Client: The target is a YcxB-like protein domain-containing protein from a Bacteroidota bacterium: MDNMKFISERVSVAETKDAISIVIAPDTEPLKQTLLSTWVVFWSAAGLIVLSQLFGDYDREQKTFMFVWLLFWAYFEYISVYAWLWKKYGLEKIAVKEGKFFYKRSLKGKGKTHVFAKPSQENIKIEEVDENSLTSSLNKSYWIVGGEIIFVNSFTNKLKLGIKLNNNEAALVLKLIKKHL

My starting nanobody, numbered sequentially along the chain, is: QVQLVESGGGVVQPGRSLRLSCAASGSIFITLHDGWYRQAPGKQRELVASIKNFRGGTNYADSVKGRFTISRDNSKNTMYLQMNSLKPEDTAVYYCYAYVVPFDDPNPLDEYDYWGQGTQVTVSS

This is the structural model for those sequences.
């Protein structure tokens, strides 16, 4: 049996003749992580303050504005907290054995395992993304969980994986997956 | 199944050194972090040293900083604990520990902890 090896700082592979397991860790940067943590604290506090004001002495129009603002706050709070949790506890885990493809995006070991029995080689690919689009730039930012580059198509859904992998990493991962399909 | 086997324990005089080894074998797996724990008689098992494969480096208990060094040889899938300047209070059963993603379990991609059976280290004059 082959031992574990790193193909990059973020990607570890263990391979045998019949199977492969791949673990992808999130990209992390200490200064950006500190900024993200600070933002989450302040954004959480801001939302709790506004929530407390809903019980205050304000007219209906002011309370309606606060409520609408809290909906936007809740959305960005969710995105920010999820990104923070992902950077600290997230892992993408891939396994291929006997032609079956397994994928799990987990936080502290918990997550949904996706299983594709005998996926075709053409259903797993790297999609080209417009490098200049605003959506691509936002998805690659440190502040959100995104930037998947490898796509697995099935009859019922489309699975995205390889969060913020560079092109070399993604190509190696894809090659290893296809080798064992 | 992942199996962890410790070696290198024994009886030594205070001030001497020992090197513990932990070899991992078995089915395909990826190690997320591993390390050494110890348990003296009548006490709870405590962390001695750990090493993370992602998001970090080494961590040591305060009682062993500067004396013990953890290292890993991925090509041999073996982890080491170099114990220098041993003291009688270091007497314990030392366990190697690994937190891994094994493949051959009924739930591939789950994370599991595995323990070795332990090796006795006795420091006495």
């Amino acid at each position: 049996m082959d031992n574990m090896k790193f193909i990059s700082e973020r990607v570890s592979v263990a391979e045998t003749k019949d199977a492969i397991s791949i673990v992808i860790a999130p990209d992390t940067e200490p200064l950006k992580q500190t900024l993200l943590s600070t933002w989450v604290v302040f954004w959480s506090a801001a939302g709790l303050i506004v929530l407390s004001q809903l019980f205050g002495d304000y007219d209906r129009e002011q309370k309606t504005f606060m409520f609408v603002w809290l909906l936007f706050w809740a959305y960005f709070e969710y995105i920010s907290v999820y990104a923070w949790l992902w950077k600290k506890y997230g892992l993408e885990k891939i396994a291929v054995k006997e032609g079956k493809f397994f994928y799990k995006r987990s936080l502290k070991g918990k997550g949904k395992t996706h299983v594709f029995a005998k996926p075709s080689q053409e259903n797993i690919k790297i999609e080209e993304v417009d490098e200049n689009s605003l959506t691509s730039s936002l998805n690659k930012s440190y502040w959100i969980v995104g930037g998947e580059i490898i796509f697995v198509n099935s009859f019922t859904n489309k699975l995205k994986l390889g969060i913020k992998l560079n092109n070399n990493e993604a190509a190696l991962v894809l090659k290893l997956i296809k080798k064992h399909l | 199944q992942v199996q962890l086997v410790e070696s290198g324990g024994g009886v030594v005089q205070p001030g001497r050194s020992l090197r513990l080894s932990c070899a991992a074998s078995g089915s395909i797996f990826i190690t997320l972090h591993d390390g050494w724990y110890r348990q003296a008689p009548g006490k709870q098992r405590e962390l001695v040293a750990s090493i993370k494969n992602f998001r970090g480096g080494t961590n040591y208990a305060d009682s062993v900083k500067g004396r013990f060094t953890i290292s890993r040889d991925n090509s041999k899938n073996t982890m080491y604990l170099q114990m220098n300047s041993l003291k009688p209070e270091d007497t314990a059963v030392y366990y190697c520990y690994a937190y891994v993603v094994p493949f051959d379990d009924p739930n591939p991609l789950d994370e599991y902890d595995y323990w070795g059976q332990g090796t006795q280290v006795t420091v006495s004059s």

Consultant: All structures and binding effects here are computed estimates that would need confirming by experiment.

Client: Choose one predicted label for F103I in CDR3: beneficial, detrimental, or neutral.

Consultant: Beneficial. The binder's F103 rests against target A19, A95 and K97, whereas isoleucine settles among target E15, T16, A19, I20 and S21. Binder D104 and D105 also gain backbone hydrogen bonds to target K97. The smaller, branched side chain probably fits these strands better and lets the loop reseat. This mutant becomes the parent, the design that further changes build on.

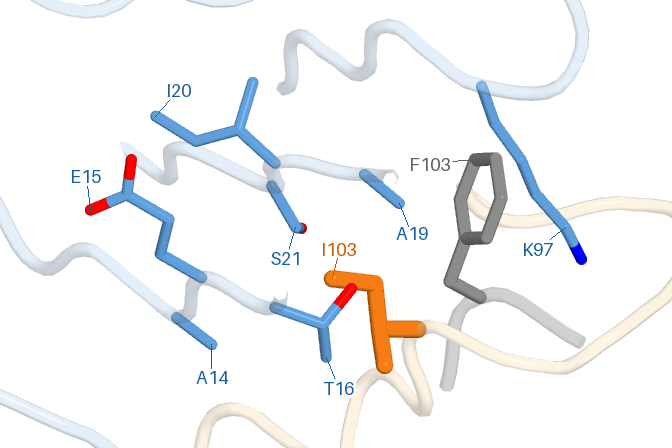
F103I near target T16, A19 and S21, with the old side chain gray, the new one orange and target residues blue. Only one of the repeated predictions is pictured each time, with dashes for its possible hydrogen bonds; the text counts only contacts that most of the models share.

Client: Can you tell me whether K52S in CDR2, together with I103F, improves or worsens predicted binding?

Consultant: Worsens it. Neither residue at binder position 52 has a lasting target contact. Phenylalanine at 103 gives up isoleucine's contacts and reaches only target K97, while the hydrogen bonds from binder D104 and D105 disappear. That fits a preference for isoleucine, though K52S may contribute. The parent stays.

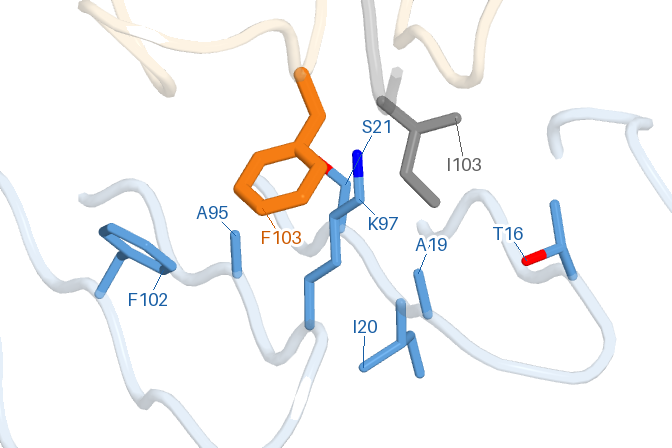
I103F beside target A19, A95 and K97.

Client: Does I28N in CDR1, with R55D in CDR2, compromise predicted binding relative to the parent?

Consultant: Yes, it does. Binder position 28 trades target N3 for T16. The binder's R55 lies along target K88 and Y89 and hydrogen-bonds to the backbone of K88 and G90, but aspartate makes no stable contact, probably lacking the reach and the donor groups. Either change could be responsible, and neither is kept.

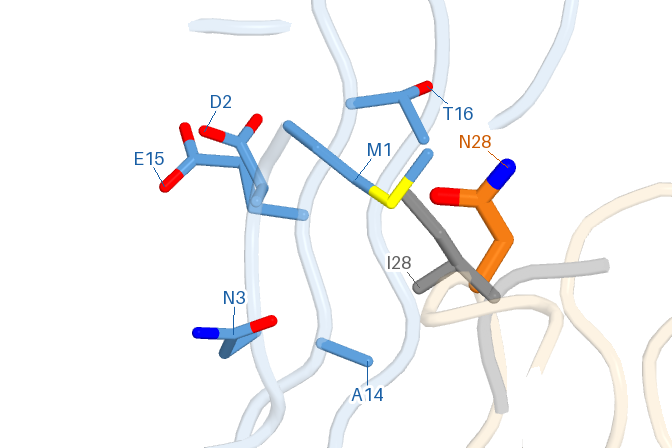
I28N near target N3 and T16.

Client: Which label do the predictions give D104E plus L109D, both in CDR3?

Consultant: Detrimental. Binder E104 preserves the backbone hydrogen bond to target K97. The binder's L109, however, nestles among target K93, I94, A95, F102, Y103 and K104, with a backbone hydrogen bond to K93. Aspartate loses all that and just grazes target G109. A short, charged group probably cannot replace leucine on this partly hydrophobic patch, so we retain the parent.

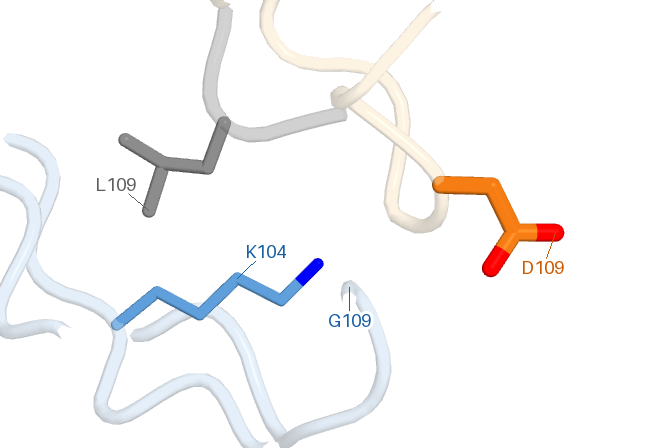
L109D with target K104 and G109, the old binder overlaid on the new pose.

Client: Should T31S in CDR1, with E111T in CDR3, improve or worsen binding?

Consultant: Neither; the prediction looks neutral. Serine, a methyl group smaller than threonine, only brushes target M4. Threonine at binder position 111 loses glutamate's salt bridge to target K93, suggesting that this charge pair is dispensable here. The parent is unchanged.

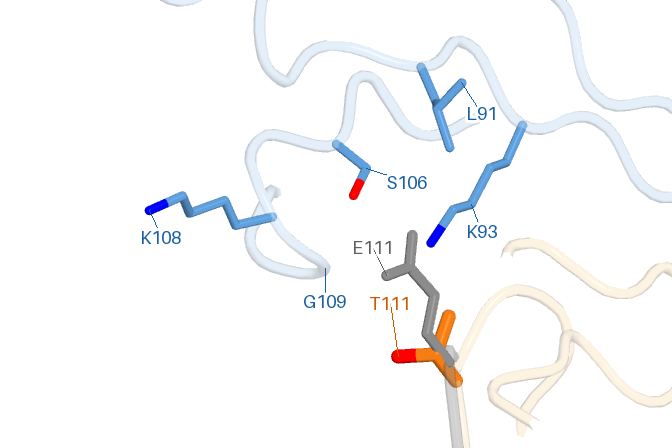
E111T near target K93, S106 and G109.

Client: Is R55Y, with P102L in CDR3, expected to compromise binding?

Consultant: No, it is predicted to match the parent. Tyrosine leaves arginine's site around target K88 to lie against target E9, R10 and T28 and hydrogen-bond to the P26 backbone. Binder position 102 has no persistent contact either way. One set of contacts may simply offset the other, and the pair is not adopted.

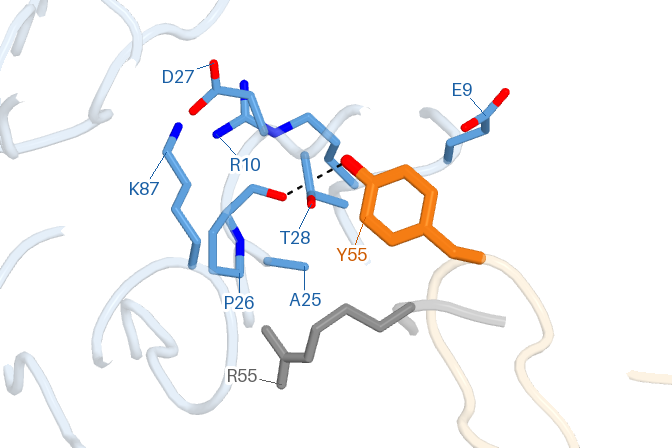
R55Y beside target E9, R10, P26 and T28.

Client: Pick a predicted label for I28L plus T31V, both in CDR1.

Consultant: Neutral. Binder position 28 shifts from target N3 to A14 and E15, while valine makes only glancing contact with target M4, less than threonine does. Binder D104 and D105 lose their hydrogen bonds to target K97 without an evident net cost. We stay with the parent.

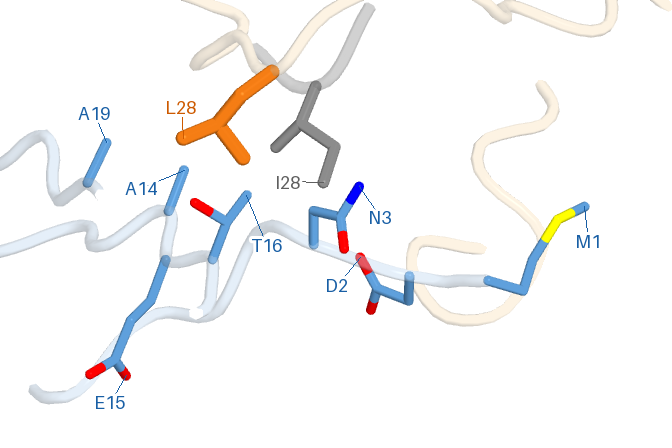
I28L near target N3, A14 and E15.

Client: Does T31P with R55Y improve or worsen modelled binding?

Consultant: Improves it. Proline maintains threonine's contact with target M4. Tyrosine again leaves the target's K88 region, meeting E9 and R10 and hydrogen-bonding to the backbone of P26 and T28. Proline restricts backbone motion and may steady CDR1. Since R55Y was neutral alongside P102L, the partner change seems to matter, but neither is isolated. Both enter the parent.

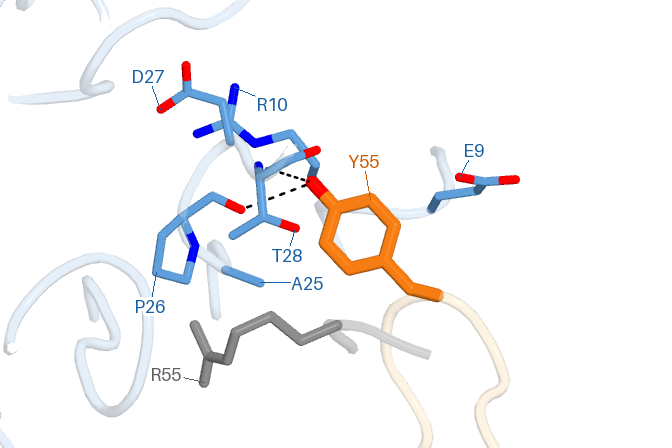
R55Y with target E9, R10, P26 and T28, the old binder overlaid on the new pose.

Client: Do L32I in CDR1 and L109Y compromise predicted binding?

Consultant: Yes, they do. Binder position 32 touches target L91 either way. Tyrosine at 109 has backbone hydrogen bonds with target K93 and K104, but loses leucine's contacts with target I94, A95, F102 and Y103. The ring probably fits that patch poorly, although L32I may share the cost. Both leucines stay.

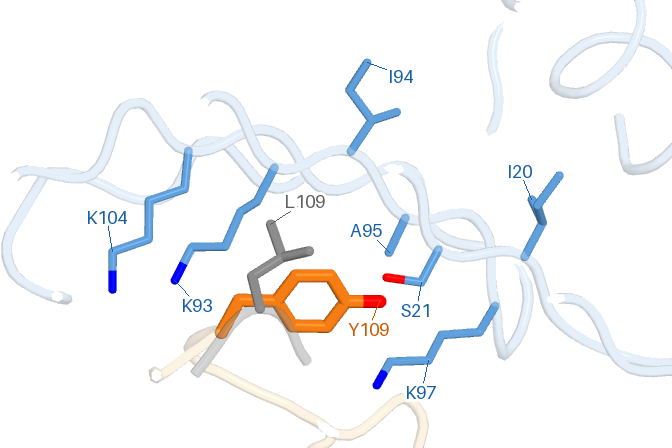
L109Y near target K93, I94, A95 and K104.

Client: How would the predictions label I30E plus P31G in CDR1?

Consultant: Detrimental, by a wide margin. The binder's I30 sits across target S12, V13, A14, S21, I22 and V23. Glutamate keeps most of these and adds hydrogen bonds to target S12 and the V13 and A14 backbone, but partly burying a charge is probably costly. Glycine hardly reaches target M4 and may loosen the loop. The two effects cannot be separated, and both changes are dropped.

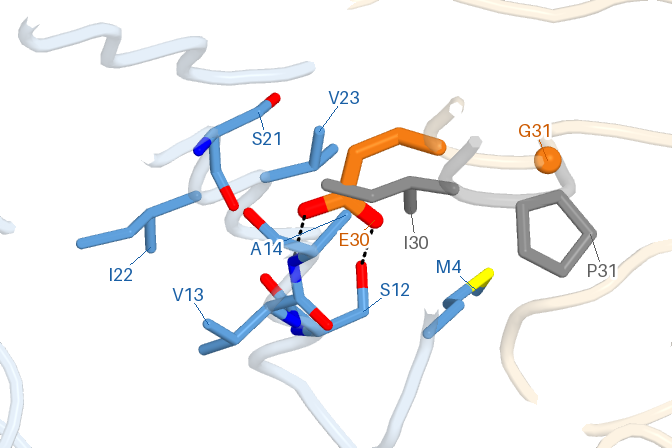
I30E and P31G near target M4, S12, A14 and V23.

Client: Is P31V, with F54P in CDR2, predicted to improve or worsen binding?

Consultant: Worsen it. Valine still meets target M4. The binder's F54 covers target R10, V11, S12, V23 and A25, whereas proline reaches F6, E9 and R10. Neighboring binder Y55 also loses its hydrogen bond to target P26. Removing the broad ring and constraining the backbone plausibly unsettles CDR2, though P31V may contribute. The parent stands.

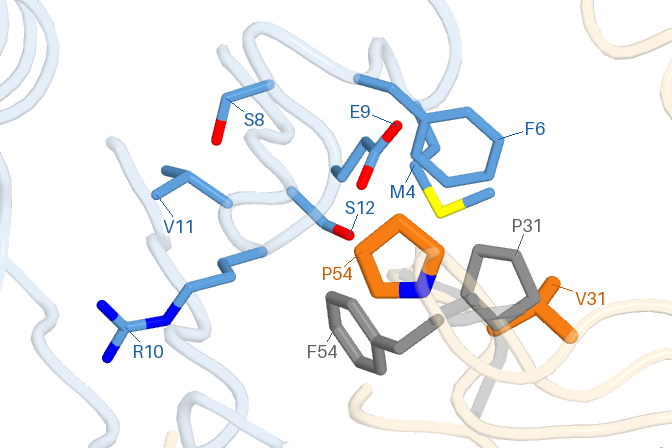
F54P and P31V near target M4, F6, R10 and S12.

Client: Does I28L alone compromise predicted binding?

Consultant: No, it matches the parent. Isoleucine touches target D2, while leucine touches N3, A14 and E15. These similarly sized hydrophobic side chains seem interchangeable here, and the broader contact brings no clear gain. The parent keeps isoleucine.

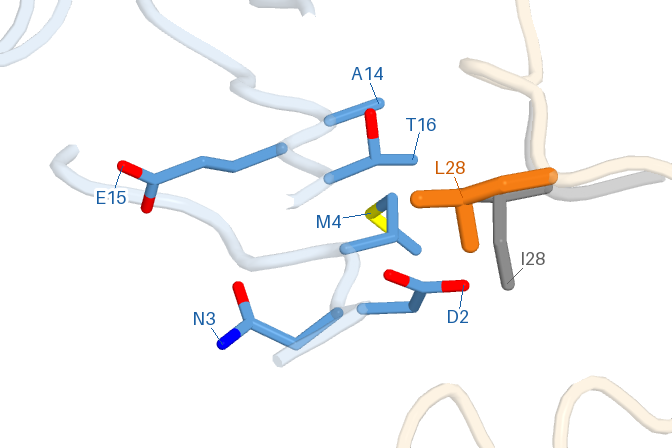
I28L beside target D2, N3, A14 and E15.

Client: Choose a predicted label for I28L combined with G57T in CDR2.

Consultant: Beneficial. Leucine retains target D2 and adds N3, A14 and E15, and binder F54 gains target F6. Binder position 57 has no sustained contact before or after. Because I28L alone is neutral, G57T appears to help, at least in this pairing. The contacts don't show how; replacing a flexible glycine may steady CDR2. This is the new parent.

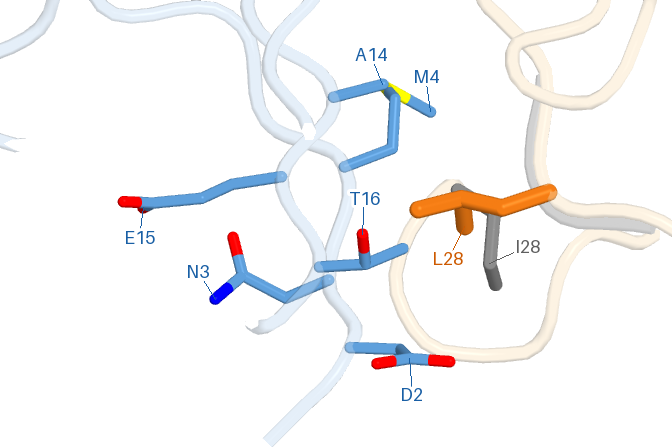
I28L among target D2, N3, A14 and E15.

Client: Can you tell me whether P31I with F54P improves or worsens computed binding?

Consultant: Worsens it greatly. Binder P31 touches target M4 and F6, but isoleucine keeps only M4. Proline at 54 loses target R10, V11, S12 and V23, and binder Y55 loses hydrogen bonds to the backbone of target E9 and T28. Both F54P mutants also remove P31, so the cause remains uncertain. Neither change is carried forward.

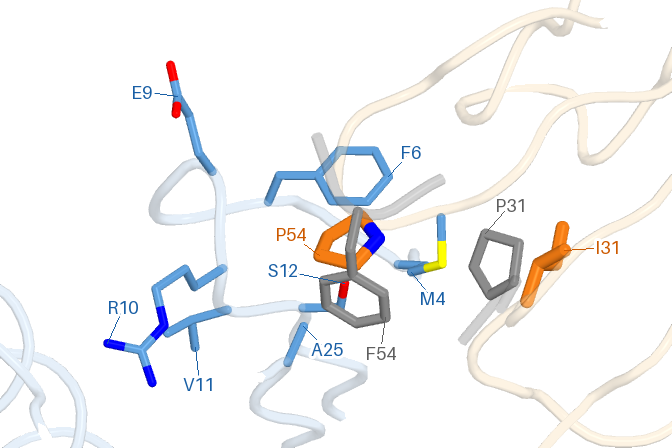
F54P and P31I near target M4, F6, E9 and A25.

Client: Are V101I and D105K in CDR3 expected to compromise binding?

Consultant: No, the prediction is level with the parent. The larger isoleucine turns valine's faint contacts with target V23 and K93 into firmer ones. Binder position 105 keeps its backbone hydrogen bond to target K97 despite the charge reversal, probably because that bond doesn't need a particular side chain. The parent remains.

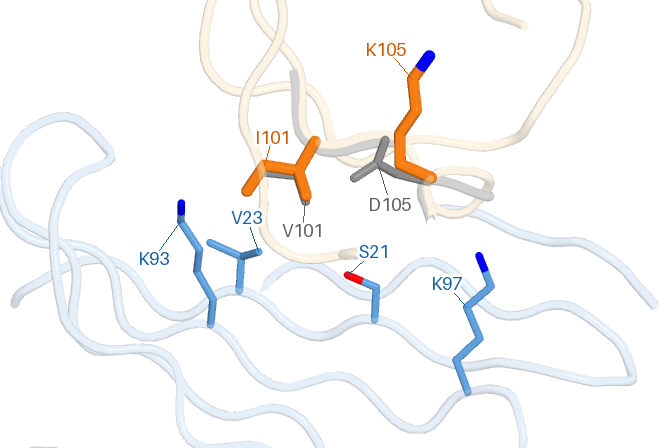
V101I and D105K near target V23, K93 and K97.

Client: Is L28N predicted to be beneficial, detrimental, or neutral?

Consultant: Detrimental. Leucine rests against target D2, N3, A14 and E15, while asparagine only skims that area. Binder I103 also loses target S21. This single change suggests that position 28 benefits from nonpolar bulk, even among largely polar neighbors, and it agrees with the earlier I28N mutant. Leucine stays.

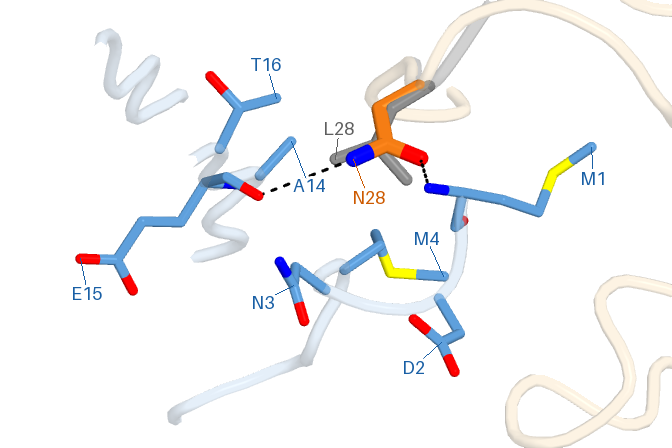
L28N near target D2, N3, A14 and E15.

Client: Would I30N with P108I in CDR3 improve or worsen predicted binding?

Consultant: Neither; it looks neutral. Asparagine gives up some of isoleucine's packing but hydrogen-bonds to target S12 and S21 and the backbone of V13, A14 and S21. Binder position 108 touches target F102 either way. An uncharged amide apparently compensates through hydrogen bonds, so this site need not be strictly hydrophobic. We keep the parent.

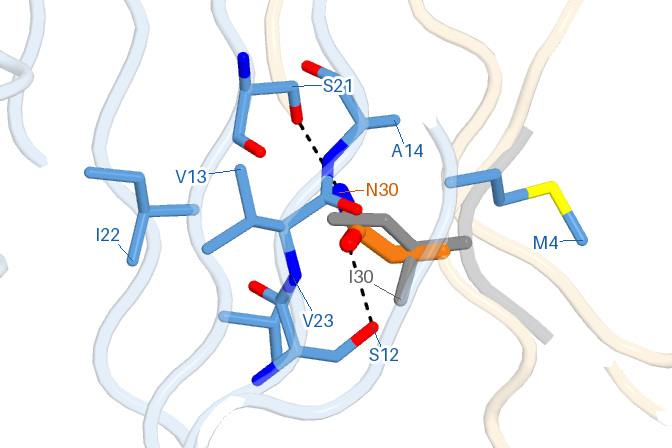
I30N among target S12, V13, A14 and S21.

Client: Does F29I in CDR1, with V101I, compromise modelled binding?

Consultant: No, it matches the parent. Both residues at binder position 29 sit at the fringe of target M4 and A14. Isoleucine at 101 again meets target K93 more firmly without a net gain, suggesting some latitude at both positions. Neither change is kept.

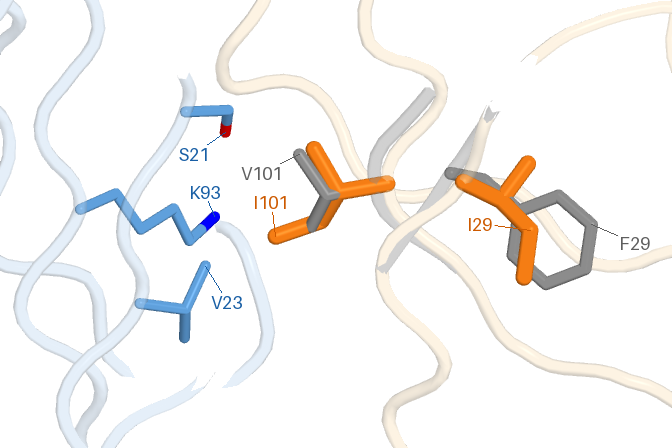
V101I and F29I, with target S21, V23 and K93.

Client: Which design comes out best overall?

Consultant: The one carrying I28L, T31P, R55Y, G57T and F103I. It is predicted to bind far better than the start, with a confidently modelled interface. Its sequence is: QVQLVESGGGVVQPGRSLRLSCAASGSLFIPLHDGWYRQAPGKQRELVASIKNFYGTTNYADSVKGRFTISRDNSKNTMYLQMNSLKPEDTAVYYCYAYVVPIDDPNPLDEYDYWGQGTQVTVSS

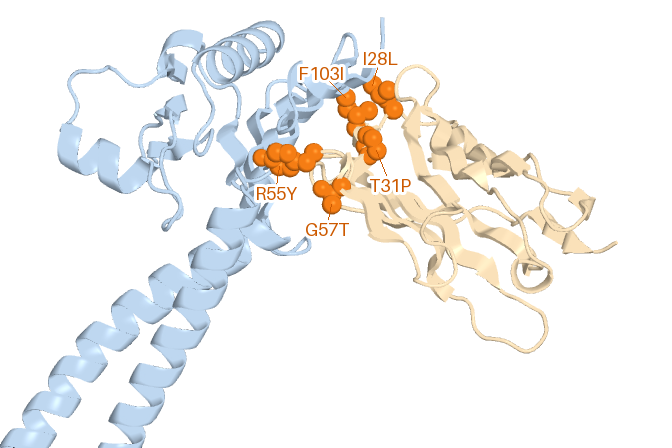
The whole final complex, with the target pale blue, the binder pale orange and side chains that differ from the start as orange spheres.

Client: What does this target want from a binder?

Consultant: The predictions favor aliphatic side chains against its strands: binder I103 by target A19 to S21, and L109 on the patch around target I94 and F102. In CDR1 they favor leucine or isoleucine at 28, isoleucine at 30, where asparagine also appears tolerated, and proline at 31 against target M4 and F6. In CDR2 they favor F54 spanning target F6 to A25, Y55 hydrogen-bonding to the target's loop backbone, and threonine at 57, probably for an indirect reason. The charges at binder positions 105 and 111 seem less important.

They disfavor phenylalanine at binder position 103 and asparagine at 28. On the less certain evidence of paired changes, they also argue against aspartate or tyrosine at 109, aspartate at 55, proline at 54, and glutamate at 30 combined with glycine at 31.